# Substitutions in a Minibinder against the Bacterial Protein WaaY

The target was the bacterial protein WaaY.

Target sequence: MLIEYVEGVELNDMPIIPENVKAEIKASMEKLHALNMLSGDPHRGNFIVSKDGVRIIDLSGKSCTAERKARDRLAMERHLGIANEIKDYGYYSVIYRTKLRKFIKKLKAKRKPHQSKRNQHGFIS

Starting minibinder sequence: MFEYYYRRMKYYIENGEDDPEKFAELAREMARDHKRRGAKSKEDRRDYIRANNLVWDYAMKQQ

In silico complex, binder last:
Amino acid sequence: MLIEYVEGVELNDMPIIPENVKAEIKASMEKLHALNMLSGDPHRGNFIVSKDGVRIIDLSGKSCTAERKARDRLAMERHLGIANEIKDYGYYSVIYRTKLRKFIKKLKAKRKPHQSKRNQHGFIS
Amino acid sequence: MFEYYYRRMKYYIENGEDDPEKFAELAREMARDHKRRGAKSKEDRRDYIRANNLVWDYAMKQQ
């Protein structure tokens, strides 16, 4: 009895990801997101490339939001070199939440350890 | 354990896909179970991979 098995190469075993494979991954992820599903961790080890196309090994169980779709796309850019071209609300939410969090950290770090009383200006900031 | 998800997804696909959100919910449920419990046995790993392949194939056919 011959058992069907999956043939393919993990992206980790491809030193350079061909542009056609990148395009296929991008298109496939768009279809996945259209069904409200997420990868969650789209790194090289999570994809297999075969003659039948690309597939993913792991999916996310988290609810599908625009922010999480954007996180998938940004992770694909970081790990796979696939540019994110979709700049929707979720994209900007991810970008600006990170910038805001860093900015607030800078403000907290600028506070003096000893809190000063109100100064002679009577000014409160 | 993941054989259950594989069979449910296969049944869903073979008998009509008139509610893609129900399929997506099943896929997310499987992913949550996988994250919580892992796939420790060889059979569970194989079944998890096969179920994920069904999810991917289903998504690609929605063109």

All structures and effects described here were computed with a structure prediction model, not measured, and may not reflect real binding.

## Y48V/N52W

With Y48V/N52W made in the starting design, the first parent, binding to the target was predicted to go down sharply. Both residues sit on the binder's third helix. In the parent, Tyr48 hydrogen-bonded to target Asp58 and Asn52 to the backbone of target Ile57. Val48 made no steady contact, while Trp52 packed against target Asp58 and Leu59. Valine's side chain cannot hydrogen-bond, which probably contributed to the loss. The starting design remained the parent.

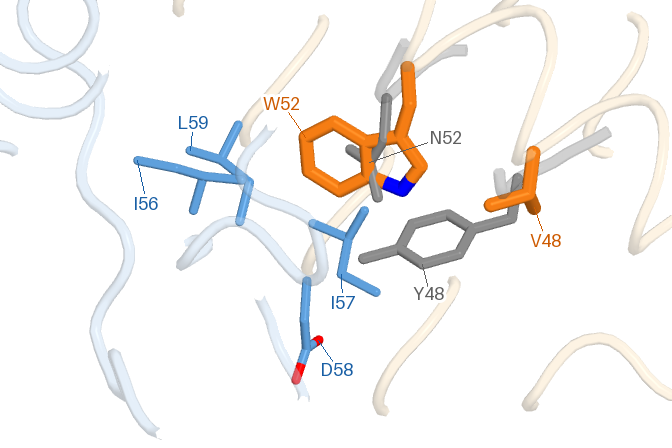
Y48V and N52W near target Ile56, Ile57, Asp58 and Leu59, with the old side chains in gray, the new ones in orange and the target's residues in blue. Only one of the repeated predictions is pictured each time, with dashes for its possible hydrogen bonds; the description keeps to bonds found in a majority of the models.

## F23Y

The F23Y variant was, by prediction, a large regression from the parent. Phe23, on the binder's second helix, had packed against target Met37, and Tyr23 lost that steady contact. Two hydrogen bonds from the third helix also disappeared: Asn52 to the backbone of target Ile57, and Trp56 to the backbone of target Val54. The likely reason is that tyrosine's added hydroxyl suited the nonpolar methionine less well than phenylalanine's plain ring. The parent was retained.

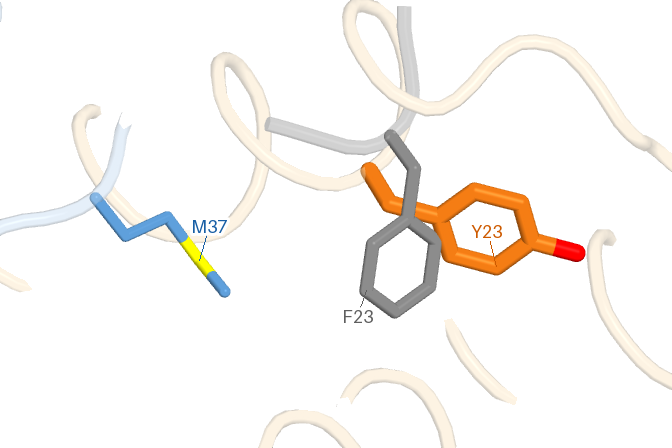
F23Y beside target Met37.

## R28A/N52R/M60W

The effect of R28A/N52R/M60W on binding, judged against the parent, was a large predicted reduction. On the second helix, Arg28 had hydrogen-bonded to the backbone of target Asn36 and packed on target Gly61; Ala28 kept only the glycine contact. On the third, Arg52 held the bond to the backbone of target Ile57 and added a salt bridge with target Asp58. Trp60 still touched target Lys31 but lost Met60's packing on target Ser28 and its backbone hydrogen bond to Lys31. The new salt bridge evidently did not compensate, though the three effects cannot be separated. The parent stood.

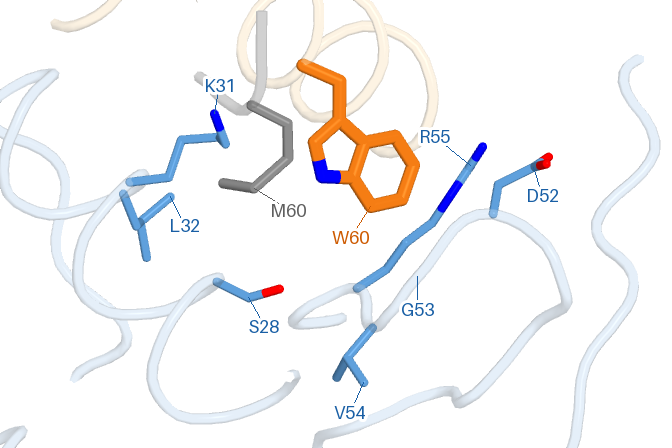
M60W near target Ser28, Lys31, Leu32 and Val54.

## E21Y

Engineered into the parent, E21Y was predicted to loosen binding to the target. Glu21, on the second helix, had hydrogen-bonded to target Asn36. Tyr21 instead bonded to the backbone of target Ala34 and packed on target Leu35. Elsewhere, the binder's Phe23 lost its contact with target Met37, and Asn52 its bond to the backbone of target Ile57. New contacts were therefore gained, but the larger aromatic side chain may have disturbed neighboring ones. Glu21 was kept.

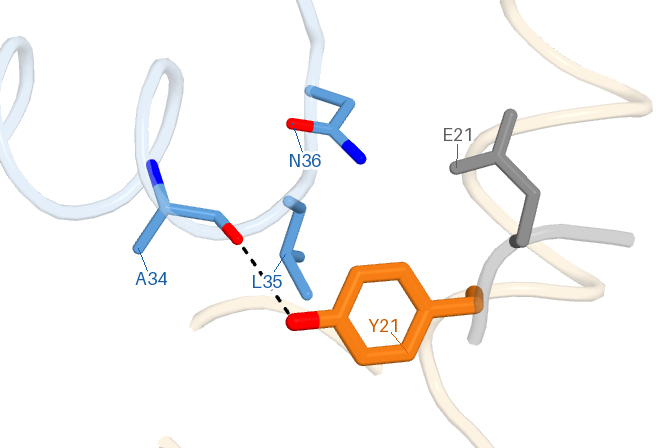
E21Y near target Ala34, Leu35 and Asn36.

## A24T/R28I/Q62L

The A24T/R28I/Q62L variant was judged a much impaired binder by the model. In the parent, Ala24 packed on target Met37, Arg28 bonded to the backbone of target Asn36 and packed on target Gly61, and Gln62, in the loop after the third helix, packed on target Leu35. The variant was not placed reliably against the target, so its new contacts cannot be read. One plausible factor is that isoleucine cannot replace arginine's hydrogen bond. None of the three substitutions was carried forward.

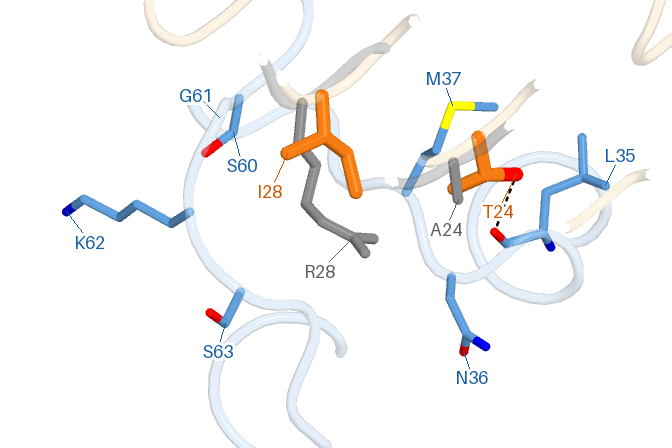
A24T and R28I near target Asn36, Met37, Gly61 and Lys62.

## E21L/A24H/M60F

The complex bearing E21L/A24H/M60F was predicted to be far looser than with the parent. The substitutions removed Glu21, the partner of target Asn36; enlarged Ala24, which lay against target Met37; and replaced Met60, which packed on target Ser28 and Lys31 and made a backbone hydrogen bond to Lys31. Again the predicted placement was too uncertain to show what replaced these contacts. Leucine cannot hydrogen-bond to Asn36 through its side chain, a probable cost, but the shares of the three remain unknown. The parent was unchanged.

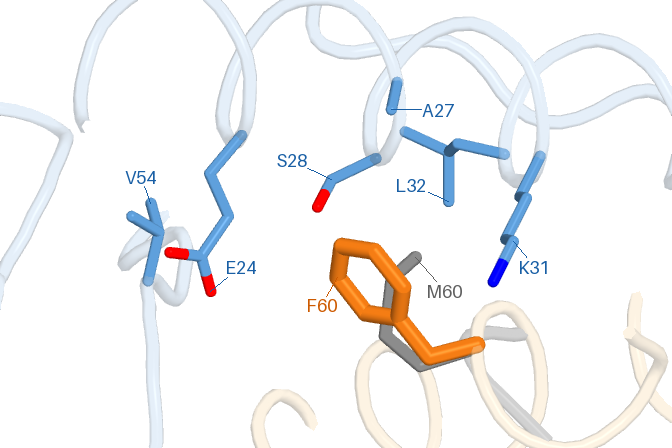
M60F, with the variant laid onto the parent's pose, near target Ser28, Lys31, Leu32 and Val54.

## Y48N

With Y48N made in the parent, binding to the target was predicted to go down. This variant tested position 48 alone. Tyr48 had hydrogen-bonded to target Asp58, whereas Asn48 made only marginal contact with it. Asparagine is polar and can hydrogen-bond, so polarity by itself seems not to have been enough; its shorter side chain may explain the lost bond. Tyr48 stayed in the parent.

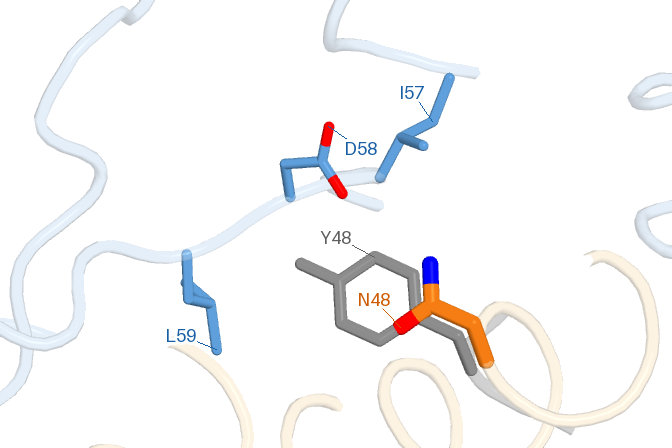
Y48N near target Ile57, Asp58 and Leu59.

## A27S/R28Y/R32K

The A27S/R28Y/R32K variant was, by prediction, a large regression from the parent. All three positions lie on the second helix. Ala27 had only grazed target Met37, but the arginines did more: Arg28 bonded to the backbone of target Asn36, Arg32 bonded to the backbone of target Gly61, and both packed on Gly61. No trustworthy placement was obtained for the variant. Replacing arginine with an uncharged tyrosine at position 28 may have contributed, although the contacts cannot confirm it. Both arginines were retained.

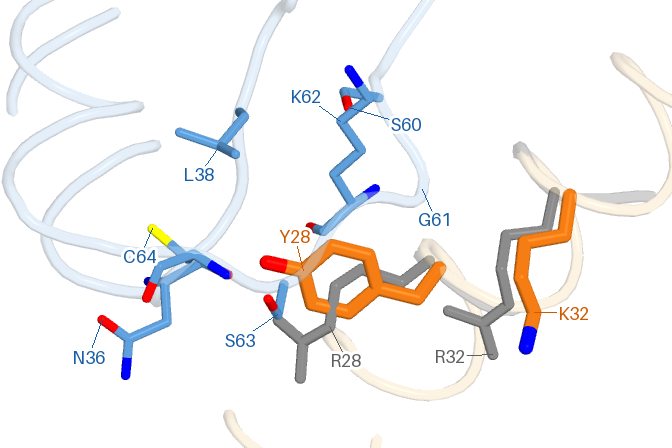
R28Y and R32K, with the variant laid onto the parent's pose, near target Asn36, Gly61, Lys62 and Ser63.

## A24N/A31N

The effect of A24N/A31N on binding, judged against the parent, was a large predicted reduction. These second-helix alanines had packed on target Met37 and target Ser60 respectively. The model gave no dependable arrangement for the asparagines, so their contacts are unknown. Asparagine is larger and more polar than alanine, which may have suited these close-packed positions poorly, but the pair does not show which site mattered more. Both alanines were kept.

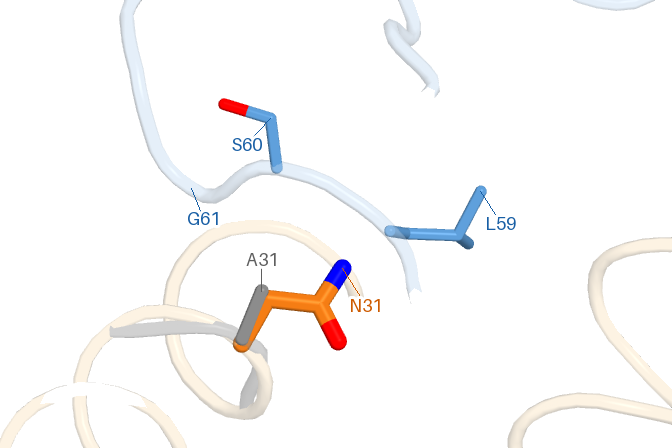
A31N, with the variant laid onto the parent's pose, near target Leu59, Ser60 and Gly61.

## N52M/A59W

Engineered into the parent, N52M/A59W was predicted to loosen binding to the target severely. Asn52 had bonded to the backbone of target Ile57, and Ala59, also on the third helix, had lightly touched target Lys31, Leu32 and Leu35. The variant's position on the target was not predicted with confidence. Tryptophan is far bulkier than alanine and may not have fitted at position 59, while methionine gave up asparagine's hydrogen bond. The two effects could not be divided, and the parent was retained.

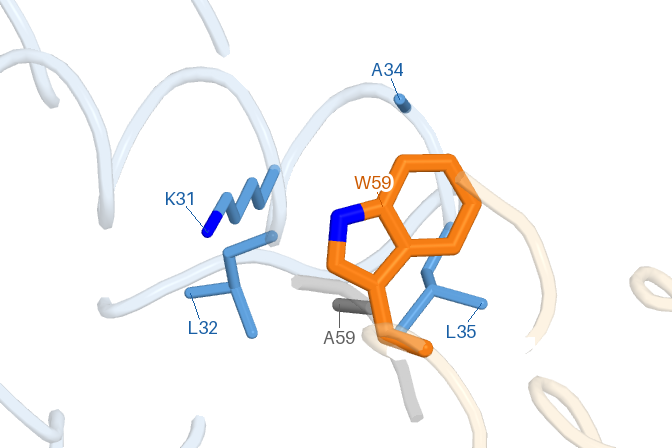
A59W near target Lys31, Leu32, Ala34 and Leu35.

## A31P/Y48F

The A31P/Y48F variant was judged a much impaired binder by the model. Pro31 actually touched more of the target than Ala31 had, packing on Leu59, Ser60 and Gly61 rather than Ser60 alone. Phe48, however, only skimmed target Asp58. Phenylalanine lacks the hydroxyl of tyrosine and so could not keep the hydrogen bond, and proline is generally disruptive within a helix. Either could have contributed. Neither substitution entered the parent.

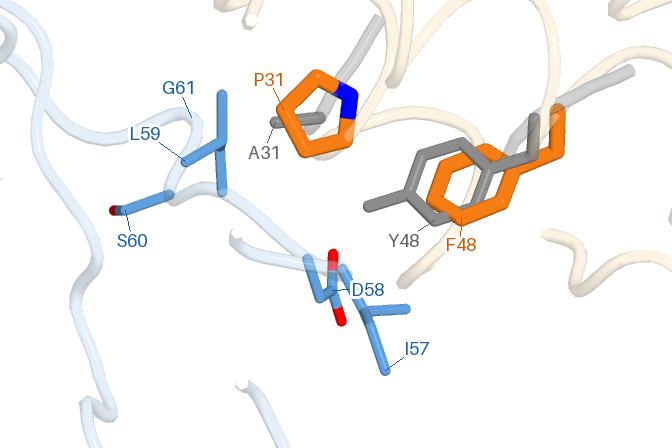
A31P and Y48F near target Asp58, Leu59, Ser60 and Gly61.

## F23L/R32I/A59V

The complex bearing F23L/R32I/A59V was predicted to be looser than with the parent. Leu23 still packed on target Met37, and Val59 packed more fully than alanine on target Lys31, Leu32 and Leu35. Ile32 kept its contact with target Gly61 but not the hydrogen bond to that residue's backbone, which isoleucine's side chain cannot make. That loss is a likely contributor, though Asn52 also lost its bond to the backbone of target Ile57. The parent remained in place.

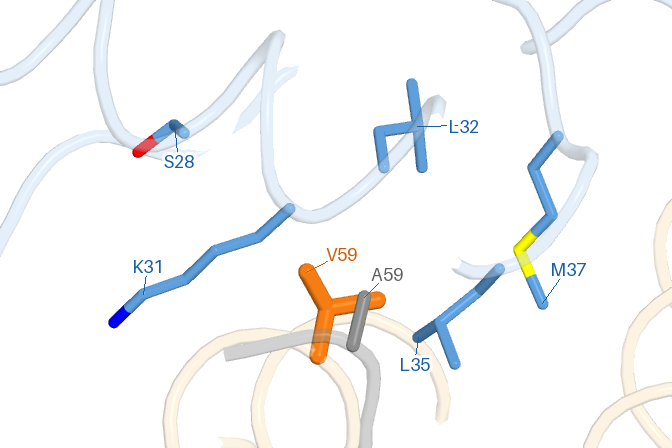
A59V near target Lys31, Leu32, Leu35 and Met37.

## H34R/W56V/A59I

With H34R/W56V/A59I made in the parent, binding to the target was predicted to go down sharply. Trp56, on the third helix, had packed on target Ser28, Leu32, Val54, Arg55 and Ile56 and bonded to the backbone of Val54. Val56 only brushed Arg55 and Ile56. Ile59 gained packing on target Lys31, Leu32, Leu35 and Met37, while residue 34 stayed at the margin of target Asp58. Valine's much smaller side chain probably could not fill tryptophan's place. The parent was not altered.

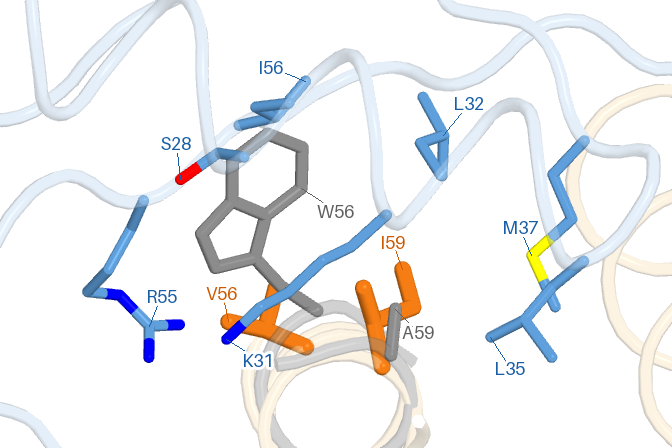
W56V and A59I near target Ser28, Leu32, Leu35, Met37 and Ile56.

## M1S/N52V

The M1S/N52V variant was, by prediction, an improvement on the parent. Residue 1 made no steady target contact before or after. Val52 gave up Asn52's hydrogen bond to the backbone of target Ile57 but packed on target Ile56, Asp58 and Leu59, and the binder's Ala31 also gained contact with Leu59. A nonpolar side chain of moderate size may suit this partly greasy patch, although the substitutions were not tested apart. Both were carried forward into a new parent.

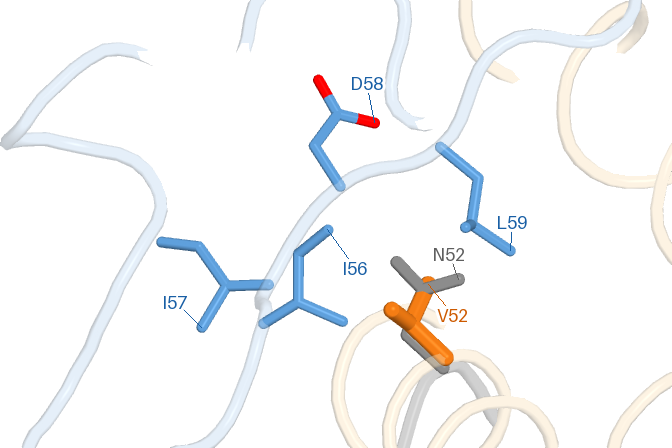
N52V near target Ile56, Ile57, Asp58 and Leu59.

## V55A

The effect of V55A on binding, judged against the new parent, was a predicted improvement. Val55, on the third helix, had packed on target Met37 and Leu59. Ala55 touched those residues and target Leu32 only lightly. Contact was therefore reduced, not gained, and the listed contacts do not explain the result; relief of crowding by the smaller side chain is one possibility. As a single substitution, it can be credited with the predicted gain. Ala55 joined the parent.

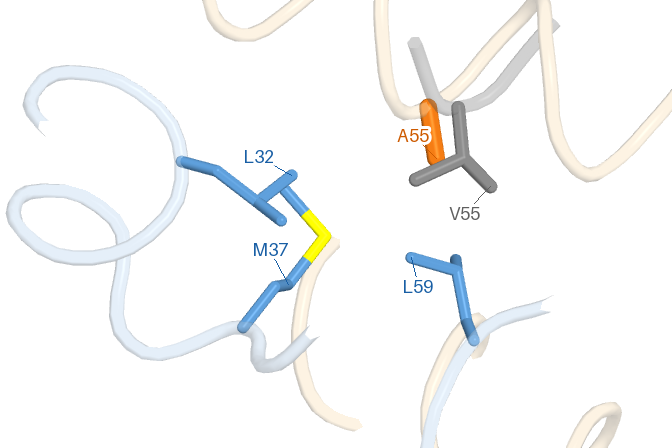
V55A near target Leu32, Met37 and Leu59.

## E43S/L54V

Engineered into the parent, E43S/L54V was predicted to preserve binding to the target, with about the same result. Both residues lie on the third helix, and neither made steady target contact before or after substitution. Some neighboring contacts shifted: Trp56 gained packing on target Val54 and Arg55, while Phe23 lost its contact with target Met37. The lack of direct contact plausibly explains the small effect. The parent was left as it was.

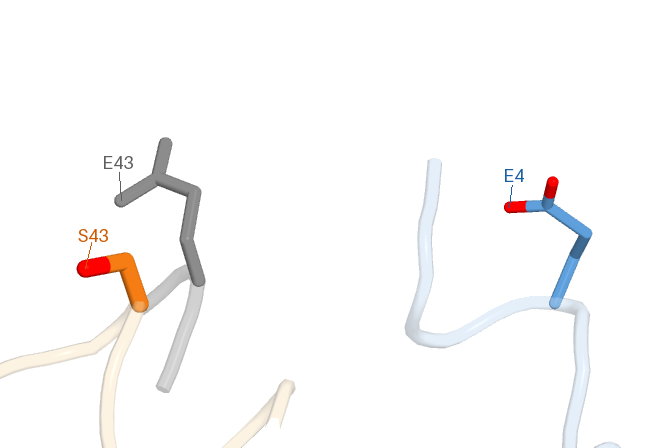
E43S near target Glu4.

## F23L/R28K/W56F

The F23L/R28K/W56F variant was judged an impaired binder by the model. Lys28 preserved Arg28's contacts with target Asn36 and Gly61. Leu23, by contrast, had no steady contact with target Met37, and Phe56 packed only on target Ser28 and Ile56, losing Trp56's contacts with Met29 and Leu32 and its hydrogen bond to the backbone of Val54. Phenylalanine is smaller than tryptophan and its side chain lacks a hydrogen-bonding group, a probable part of the cost. The parent was retained.

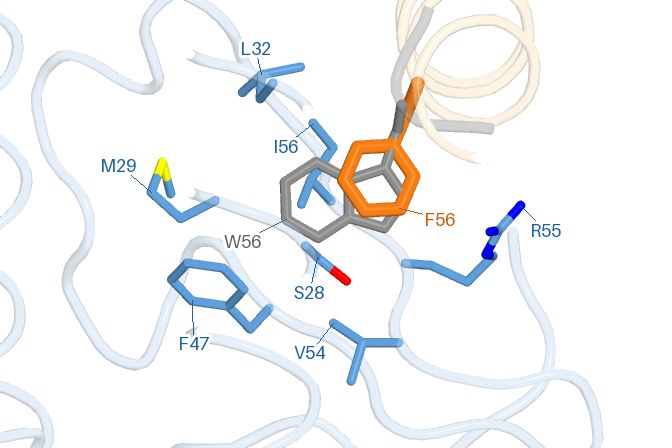
W56F near target Ser28, Met29, Leu32, Val54 and Ile56.

## P20T/I49S/M60S

The complex bearing P20T/I49S/M60S was predicted to be tighter than with the parent. Thr20, on the second helix, kept proline's packing on target Leu35. On the third, Ser49 lost isoleucine's contact with target Ile57, whereas Ser60 hydrogen-bonded to target Ser28 and retained the backbone hydrogen bond to target Lys31. The small, polar serine probably suited its polar neighbor at position 60, but the three substitutions were not separated. All three were carried forward.

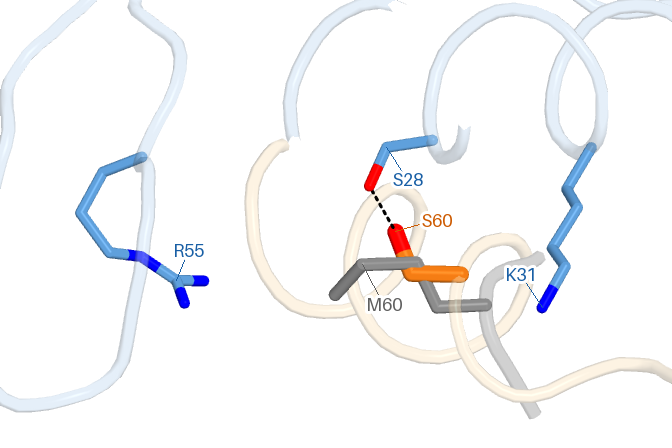
M60S near target Ser28, Lys31 and Arg55.

## The final design

The last variant was the overall best. It combined M1S, P20T, I49S, N52V, V55A and M60S, and was predicted to bind far better than the starting design.

Final minibinder sequence: SFEYYYRRMKYYIENGEDDTEKFAELAREMARDHKRRGAKSKEDRRDYSRAVNLAWDYASKQQ

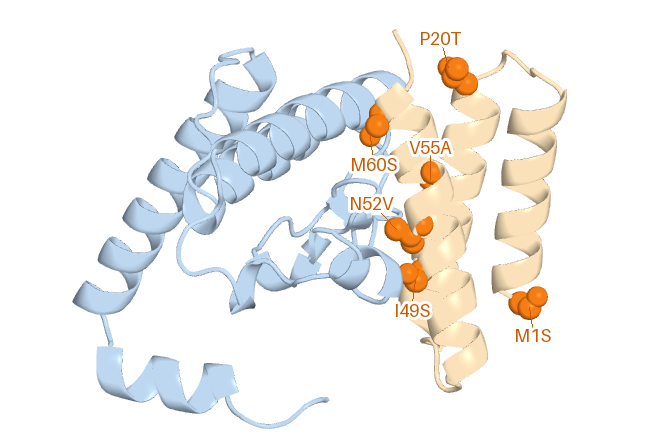
The whole final complex, with the target in pale blue, the binder in pale orange and the side chains that differ from the start as orange spheres.

## What this target wants from a binder

The predictions favor a second helix that keeps Glu21 for target Asn36, Phe23 for target Met37, and Arg28 and Arg32 for the backbones of target Asn36 and Gly61. The single substitutions E21Y and F23Y support the first two; the evidence for the arginines comes only from combinations, and lysine at 28 preserved the contacts. Small alanines at 24 and 31 also appear preferable, since every larger replacement tried there belonged to a losing combination.

On the third helix, Tyr48 should be kept to hydrogen-bond with target Asp58, and Trp56 to fill the patch around target Ser28, Leu32 and Ile56. A moderate nonpolar side chain at 52 and a serine at 60 are favored, with some doubt because each arrived with other substitutions. Alanine at 55 has direct support. Extra bulk at 59 is best avoided: valine, isoleucine and tryptophan all appeared in weaker variants, even where contacts increased. More contact alone, then, is a poor guide; the predictions favor keeping the key hydrogen bonds and aromatic packing, with small residues where the helices lie close to the target.